The starting design is an antibody Fv modelled against an RNA-binding S4 domain-containing protein from Acetobacter. Its heavy chain rests on a largely nonpolar patch, while its light chain faces an arginine-rich helix.

Target sequence: MNHNQSSTPKPSPCQPESFRASFALFSLIPIYAPQFCRTNGEARRLVRGGALEVNGKPAICENMPVSVGDTVVVCPRSKTRRFVFTVSDPSQDANRGI

Starting design: VH: QVQLVQSGAEVKKPGSSVKVSCKVSGGTFRYNEFNWVRQAPGQGLEWMGRIIVLFGTTNYAQKFQGRVTITADESTSTAYMELSSLRSEDTAVYYCARVHLLVQSFIWGQGTMVTVSS VL: DIQMTQSPSSLSASVGDRVTITCQASQDIDNYLNWYQHKPGKAPNLLISDATTLQTGVPSRFSGSGSGTHFTFTISSLQPEDIATYYCQHYDDDRPWTFGQGTKLEIK

In silico complex, binder last:
Amino acid sequence: MNHNQSSTPKPSPCQPESFRASFALFSLIPIYAPQFCRTNGEARRLVRGGALEVNGKPAICENMPVSVGDTVVVCPRSKTRRFVFTVSDPSQDANRGI
Amino acid sequence: QVQLVQSGAEVKKPGSSVKVSCKVSGGTFRYNEFNWVRQAPGQGLEWMGRIIVLFGTTNYAQKFQGRVTITADESTSTAYMELSSLRSEDTAVYYCARVHLLVQSFIWGQGTMVTVSS
Amino acid sequence: DIQMTQSPSSLSASVGDRVTITCQASQDIDNYLNWYQHKPGKAPNLLISDATTLQTGVPSRFSGSGSGTHFTFTISSLQPEDIATYYCQHYDDDRPWTFGQGTKLEIK
Repeated sequence: MNHNQSSTPKPSPCQPESFRASFALFSLIPIYAPQFCRTNGEARRLVRGGALEVNGKPAICENMPVSVGDTVVVCPRSKTRRFVFTVSDPSQDANRGI
Repeated sequence: QVQLVQSGAEVKKPGSSVKVSCKVSGGTFRYNEFNWVRQAPGQGLEWMGRIIVLFGTTNYAQKFQGRVTITADESTSTAYMELSSLRSEDTAVYYCARVHLLVQSFIWGQGTMVTVSS
Repeated sequence: DIQMTQSPSSLSASVGDRVTITCQASQDIDNYLNWYQHKPGKAPNLLISDATTLQTGVPSRFSGSGSGTHFTFTISSLQPEDIATYYCQHYDDDRPWTFGQGTKLEIK
């Protein structure tokens, strides 16, 4: 992918917004769906393998931003493994590492 | 802001053990992954092991397997690294480093000097 | 385990010089590489994450590039306070952390 098509670099759709309650998609999977992944590395590979949807759209990269209230589907085309969760503020942390 | 504060310097005899603490201020403790890294005098940084608090999962470097134990205590927001059967080669500064599972931030403690001498 | 080969092991440069440090991974690690500055008596200081992402508060003279197996760290104009040892570090949530051997940077 050519990132230098203009006078300013185009933001990647995979970059989380710094001031909103959003999280990288891969980081949510061990928390909400530990039956699929127990490390963030496993989660990254699951996303790259095309096994995730967010709000009905295929996830295109591992760090796709996901906000509170978004719906995530794991294995959307599997009749036996399909799993749905809604992001409901996985952290009560007043300081999100800032 | 999130900070890691480690226990103070220690002087130990060969054959004994040391337990270094790493207290986290702020954040949701169970979302932390704690890694322990040491640096002996004149040497580079050496990873020892980690704990993923959410699952209690530990992994240790082969070199330290059988001598290192990493634990976490949510009630005190503190991670621990215990190294047993100390040798003079274990003289080093020991660091805790934290990766937050959600925000992927890396934060380091100030280091703990452990000196092993007769 | 991933091996990180860092070069040079030491270098000496003048204030204002462009400094380049390289790191090679033994296998493809995508962009899972950090750069640290480490000064005696201090904790390692993360400068760049994910090969290219400058950390908050880090001066813009520091930069990183590369992906896969070859990575470059650059100081565009060396300052006296940049005297330190610099490390690359592979971070993968599944694998042990591995560090390059370090590059000791001195000012002439």

Binder residues carry H: (heavy) or L: (light) and are numbered sequentially along each chain; target residues have no prefix. H:Y31, H:L54 and H:L102 gather around I31, H:F55 lies against P30, P34 and R38, and H:Q104 touches F26. Along the helix, L:Y32 leans on R44, while L:D30 and L:D94 form salt bridges with R48 and R45, respectively. All structures and changes in binding here are predictions, not measurements.

Q: What does H:H100N/H:V103T/H:Q104E do to the starting design?

A: Predicted binding is weaker. H:E104 keeps the glutamine's contact with F26 and adds a hydrogen bond to N40 and a salt bridge to R44. The other two positions have little target contact before or after. However, the pose shifts, and although H:L101 gains packing against N40, H:L102 loses its packing against S27 and L:Y32 its hydrogen bond to E62. These losses may outweigh the new polar contacts.

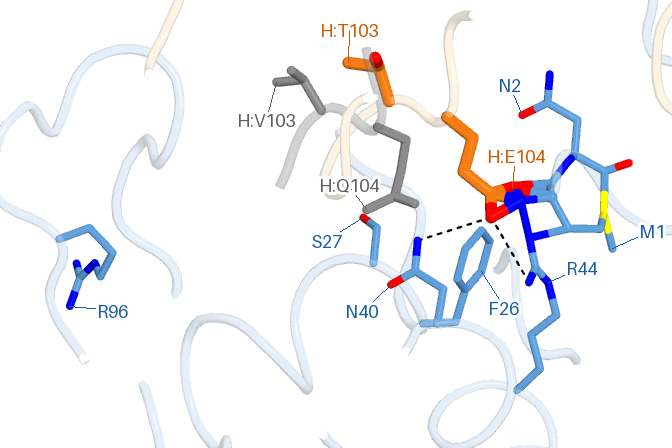
H:Q104E/H:V103T near F26, N40 and R44, with old side chains gray, new ones orange and target residues blue. Dashes in these pictures mark polar contacts in a single prediction; the discussion ignores those that don't recur across predictions.

Q: How does H:T28Q/H:L54K/L:D93G compare with the start?

A: It gives much stronger predicted binding and becomes the current lead. Where L:D93 rested against N40, the glycine makes a backbone-to-backbone hydrogen bond with G41, perhaps because losing the side chain lets the loop approach the helix. H:K54 only grazes I31, which the leucine packed against, and H:Q28 remains peripheral. In the shifted pose, H:Y31 hydrogen-bonds to the D93 backbone, and the backbones of H:L102 and L:D92 bond to S27 and R44, respectively. No single mutation can take the credit.

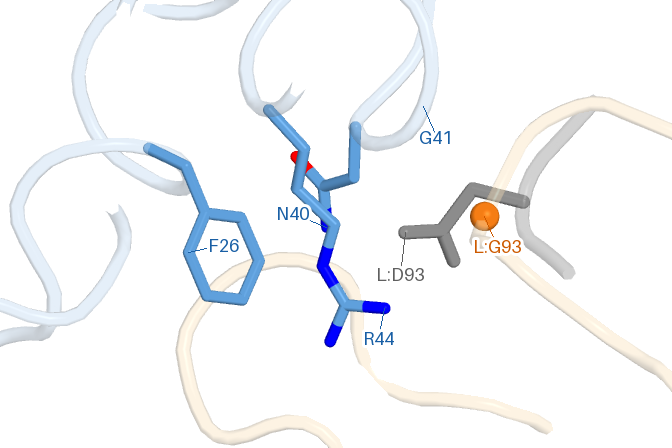
L:D93G beside N40, G41 and R44.

Q: What follows from adding H:F55K/H:L102M/L:D92Y?

A: Predicted binding is much weaker, and the binder cannot be placed reliably. In the current lead, H:F55 covers P30, P34 and R38, H:L102 nestles among F23, I31 and P90, and L:D92 pairs with R45. Altering two hydrophobic contacts and removing a salt bridge together leaves several possible causes.

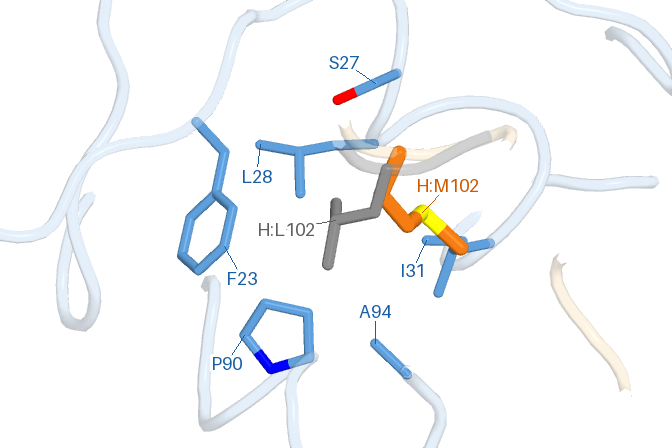
H:L102M overlaid on the earlier pose, among F23, I31 and P90.

Q: What about H:I52Q alone?

A: Predicted binding is essentially unchanged, so the mutation is not kept. Isoleucine only brushes R38 and T39, whereas the glutamine amide hydrogen-bonds to the R38 backbone. Losing the H:Y31 bond to D93 and the H:F55 contact with P30 may offset that gain.

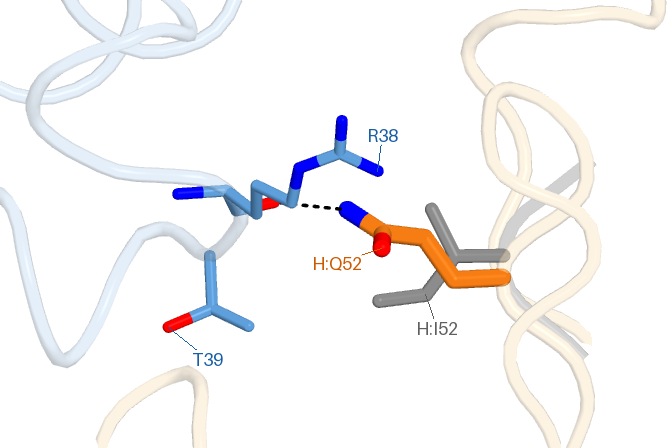
H:I52Q next to R38 and T39.

Q: How does H:Y31F/H:L102I/L:G93E fare?

A: The design has much weaker predicted binding and no dependable pose. Phenylalanine lacks the hydroxyl with which H:Y31 can bond to D93, isoleucine changes the branching at H:L102 against F23 and I31, and glutamate puts a side chain where L:G93 meets G41. Any of these could contribute.

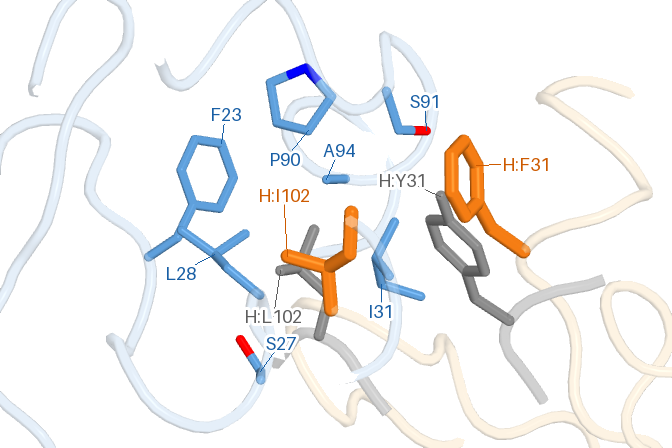
H:L102I/H:Y31F with F23, I31 and P90.

Q: And H:Y31F/H:R98L/L:G93N?

A: Again predicted binding is much weaker, with the pose uncertain. Like the previous design, this one removes the H:Y31 hydroxyl and replaces the glycine beside G41, which casts suspicion on both changes without separating them. H:R98 has no lasting target contact, though it might support its own loop.

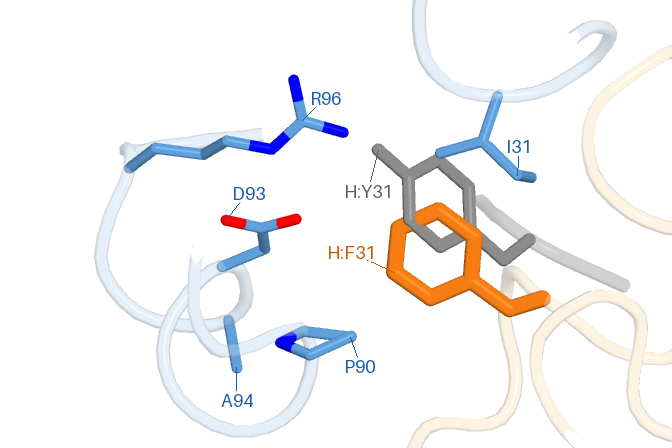
H:Y31F near I31, P90 and D93.

Q: What is the effect of H:Y31D/L:D30Y/L:Y91F?

A: Predicted binding stays about level, and the current lead stands. H:D31 exchanges the tyrosine's contacts with I31 and D93 for a salt bridge to R96. L:Y30 makes the opposite trade, packing against R48 instead of pairing with its charge, and L:F91 loses only a faint touch on R44. The exchanges may roughly cancel.

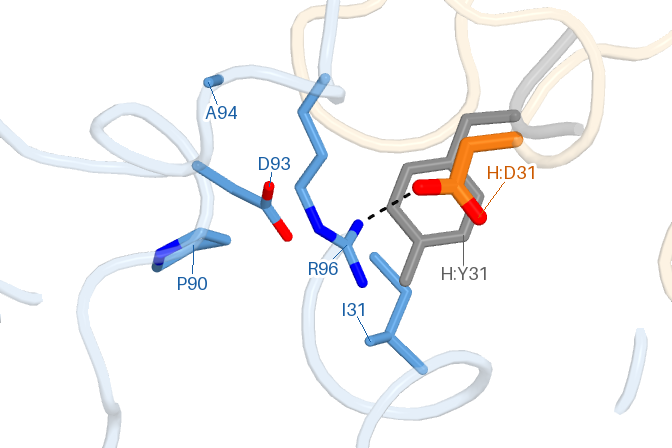
H:Y31D with I31, D93 and R96.

Q: Does H:Q28R change anything?

A: Predicted binding is much the same, and the mutation is left out. Glutamine skims S91, Q92 and D93, while arginine lies against D93 and N95 and forms a salt bridge with D93. Meanwhile H:Y31 loses its bond to D93, so one polar contact may simply replace another.

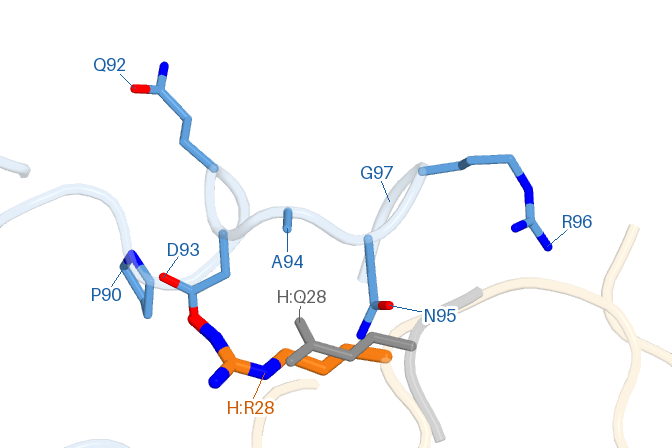
H:Q28R alongside Q92, D93 and N95.

Q: What happens with H:Y31F/H:F55Y/H:L102F?

A: Much weaker binding is predicted, and no trustworthy pose emerges. One hydroxyl disappears near D93, another appears near P30 and P34, and a bulky ring replaces the leucine among F23, I31 and P90. Crowding at that last site is plausible, but this design does not isolate it.

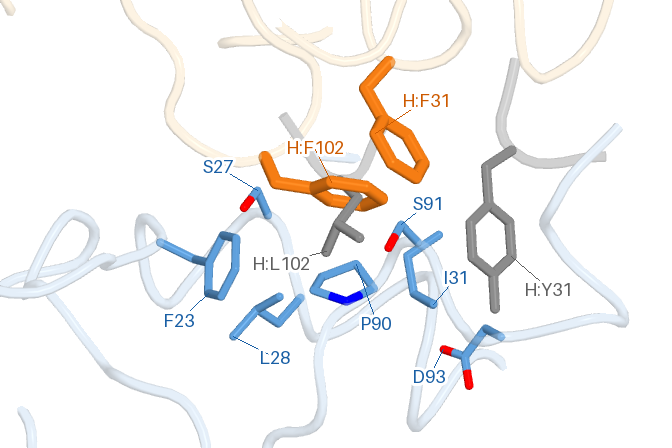
H:L102F/H:Y31F among F23, I31, P90 and D93.

Q: Where does H:R50E/H:F55Y leave the design?

A: Its predicted binding is much weaker. Tyrosine keeps the phenylalanine's packing against P34 and R38 and hydrogen-bonds to the P30 backbone, while H:E50 loses only the arginine's glancing contact with T39. The pose moves and H:Y31 loses its bond to D93, but the contacts do not explain so large a drop. The charge reversal may act indirectly.

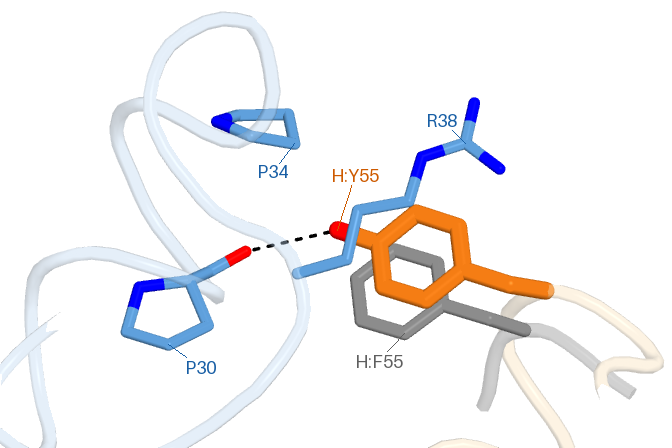
H:F55Y against P30, P34 and R38.

Q: What does H:F55K do by itself?

A: It makes predicted binding much weaker and leaves the pose unresolved. Phenylalanine offers a broad, flat face to P30, P34 and R38. Lysine is narrow and flexible and would bring positive charge close to R38, so lost packing and repulsion are both likely reasons.

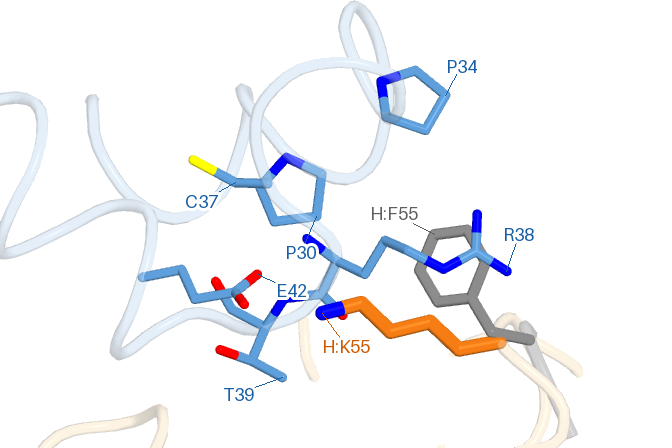
H:F55K overlaid on the earlier pose, near P30, P34 and R38.

Q: How does the pair H:I52Q/L:D30I perform?

A: Predicted binding is stronger, and both mutations enter the current lead. H:Q52 again reaches the R38 backbone, and L:I30 replaces the salt bridge to R48 with packing. The H:Y31 bond to D93, the L:D92 bond to R44 and the H:F55 contact with P30 are lost. Since H:I52Q alone makes little difference, L:D30I appears responsible, by itself or in combination. Arginine's long side chain offers a packing surface as well as a charge.

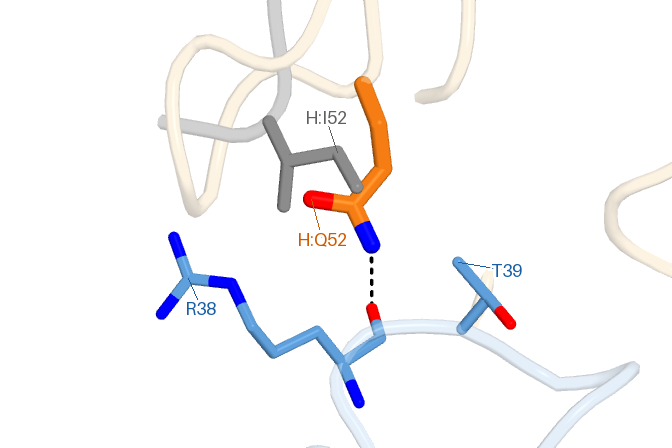
H:I52Q beside R38 and T39.

Q: What comes of adding H:Q28R/H:F55K/H:Q104N?

A: The result is much weaker predicted binding, without a reliable pose. In the current lead, H:Q28 touches A94, H:F55 covers P34 and R38, and H:Q104 meets F26. Given its earlier effect alone, H:F55K is probably enough to explain the drop.

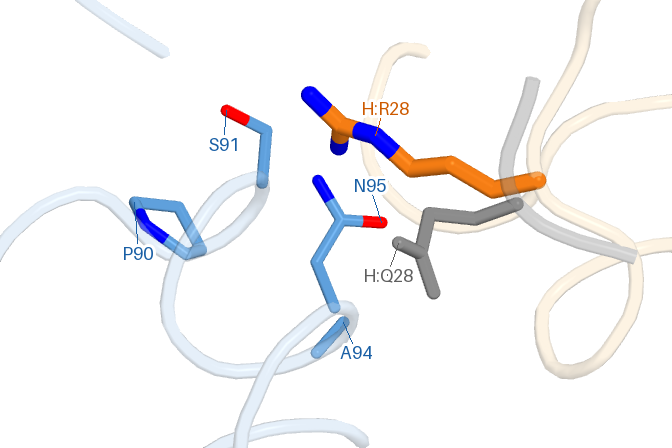
H:Q28R overlaid on the earlier pose, near S91, A94 and N95.

Q: How does the current lead respond to H:Y31A?

A: Binding is predicted to be stronger, making this the current lead. Tyrosine lay against I31 and A94; alanine sits against A94 and N95, and its backbone hydrogen-bonds to N95. As the pose shifts, H:R30 also engages N95 and H:Q28 bonds to the S91 backbone. The methyl group seems to let the loop settle against the target's C-terminal stretch. Size may not be everything, since the earlier design with aspartate here, among other mutations, brings no gain.

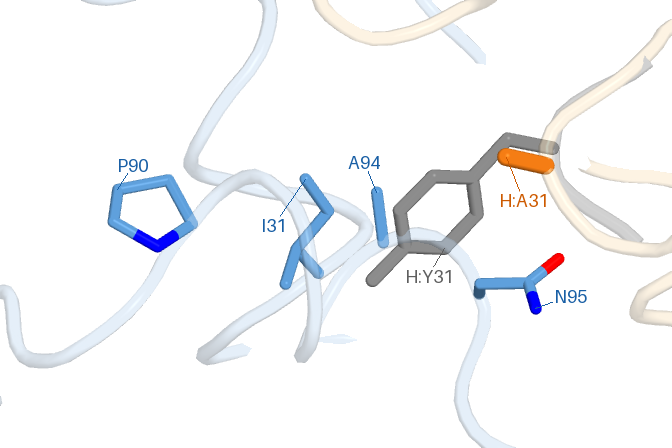
H:Y31A with I31, A94 and N95.

Q: What is the consequence of H:L102S?

A: Predicted binding becomes much weaker. Leucine contacts F23, I31, P90, S91 and A94, whereas the small, polar serine merely grazes A21 and F23. The binder moves, picking up contacts with Q15, N63 and I98 but losing the H:Q28 bond to S91 and the H:R30 backbone bond to N95. This suggests that the leucine anchors the pose.

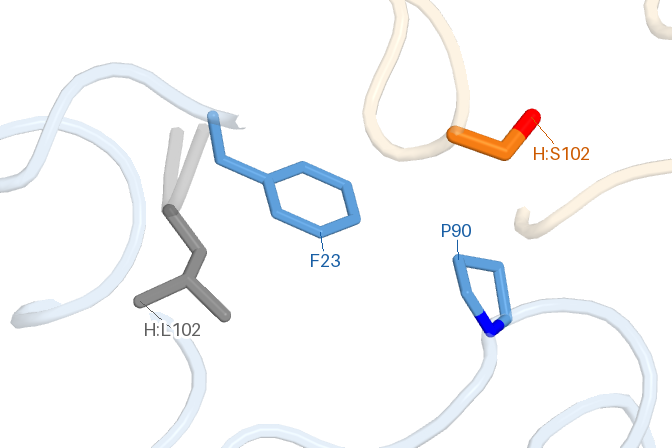
H:L102S near F23 and P90, with the old binder overlaid on the new pose.

Q: How does H:F55Y/H:L101H/L:D50G turn out?

A: Predicted binding is much weaker, and the binder's placement is uncertain. Glycine removes the L:D50 salt bridge to R44, histidine replaces a residue whose backbone bonds to N40, and tyrosine adds a hydroxyl to the ring against P34, R38 and I98. Their effects cannot be separated.

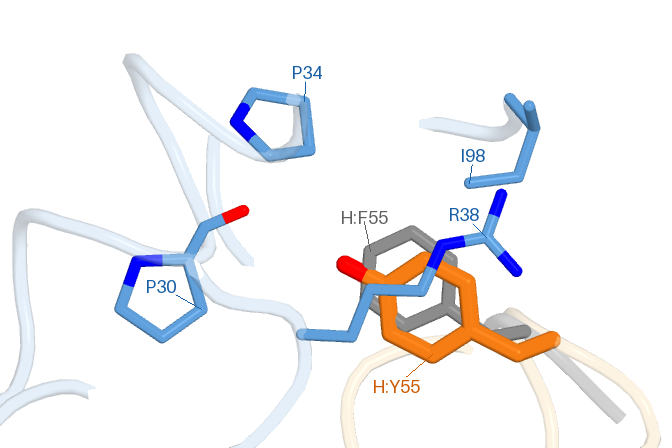
H:F55Y overlaid on the earlier pose, beside P34, R38 and I98.

Q: What does H:Q52D/H:F55R/L:Y32R produce?

A: It yields much weaker predicted binding and no credible pose. Aspartate cannot donate the hydrogen bond that H:Q52 makes to the R38 backbone. Arginines replace the H:F55 ring beside R38 and the L:Y32 ring, which leans on R44 and hydrogen-bonds to R48 and E62. Putting positive charge beside these target arginines is a plausible cause.

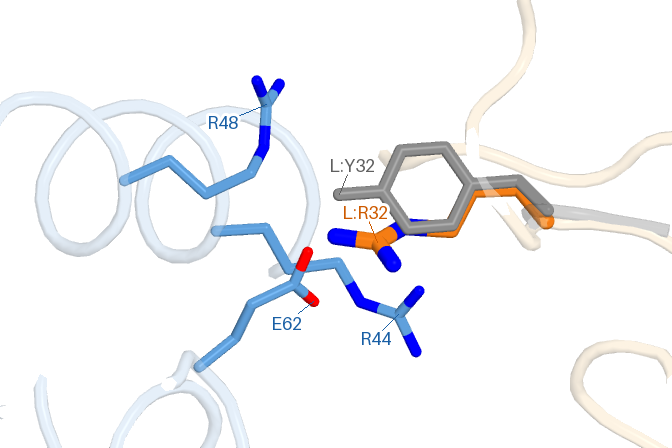
L:Y32R overlaid on the earlier pose, with R44, R48 and E62.

The best design overall carries H:T28Q/H:Y31A/H:I52Q/H:L54K/L:D30I/L:D93G. Its predicted binding is much stronger than the starting design's, and its interface is modelled with confidence.

Final design: VH: QVQLVQSGAEVKKPGSSVKVSCKVSGGQFRANEFNWVRQAPGQGLEWMGRIQVKFGTTNYAQKFQGRVTITADESTSTAYMELSSLRSEDTAVYYCARVHLLVQSFIWGQGTMVTVSS VL: DIQMTQSPSSLSASVGDRVTITCQASQDIINYLNWYQHKPGKAPNLLISDATTLQTGVPSRFSGSGSGTHFTFTISSLQPEDIATYYCQHYDGDRPWTFGQGTKLEIK

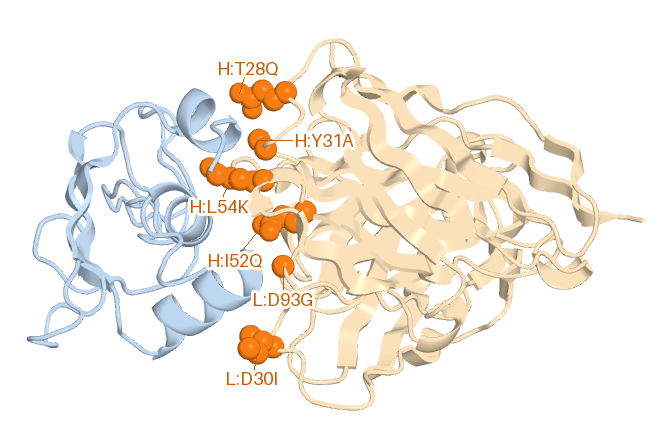
The final complex, with the target pale blue, the binder pale orange and side chains that differ from the start as orange spheres.

Against this target, the predictions favor two hydrophobic anchors: phenylalanine at H:55 against P34, R38 and I98, and leucine at H:102 among F23, I31 and P90. Every design replacing either has much weaker predicted binding, although only H:F55K and H:L102S are tested alone.

Around these anchors, they favor small residues where backbones approach the target, with alanine at H:31 by N95 and, less certainly, glycine at L:93 by G41. Long polar side chains at H:28, H:52 and H:54 bond to the target's backbone, though none is shown to help alone. Along the basic helix, the favored arrangement has isoleucine at L:30 against R48, tyrosine at L:32, and aspartates at L:50, L:92 and L:94 pairing with R44 and R45.

The predictions argue against swapping aromatic rings for positive charges near the target's arginines, or making H:102 small and polar. They also caution against judging a mutation by one new salt bridge or hydrogen bond, since contacts elsewhere may be lost in exchange.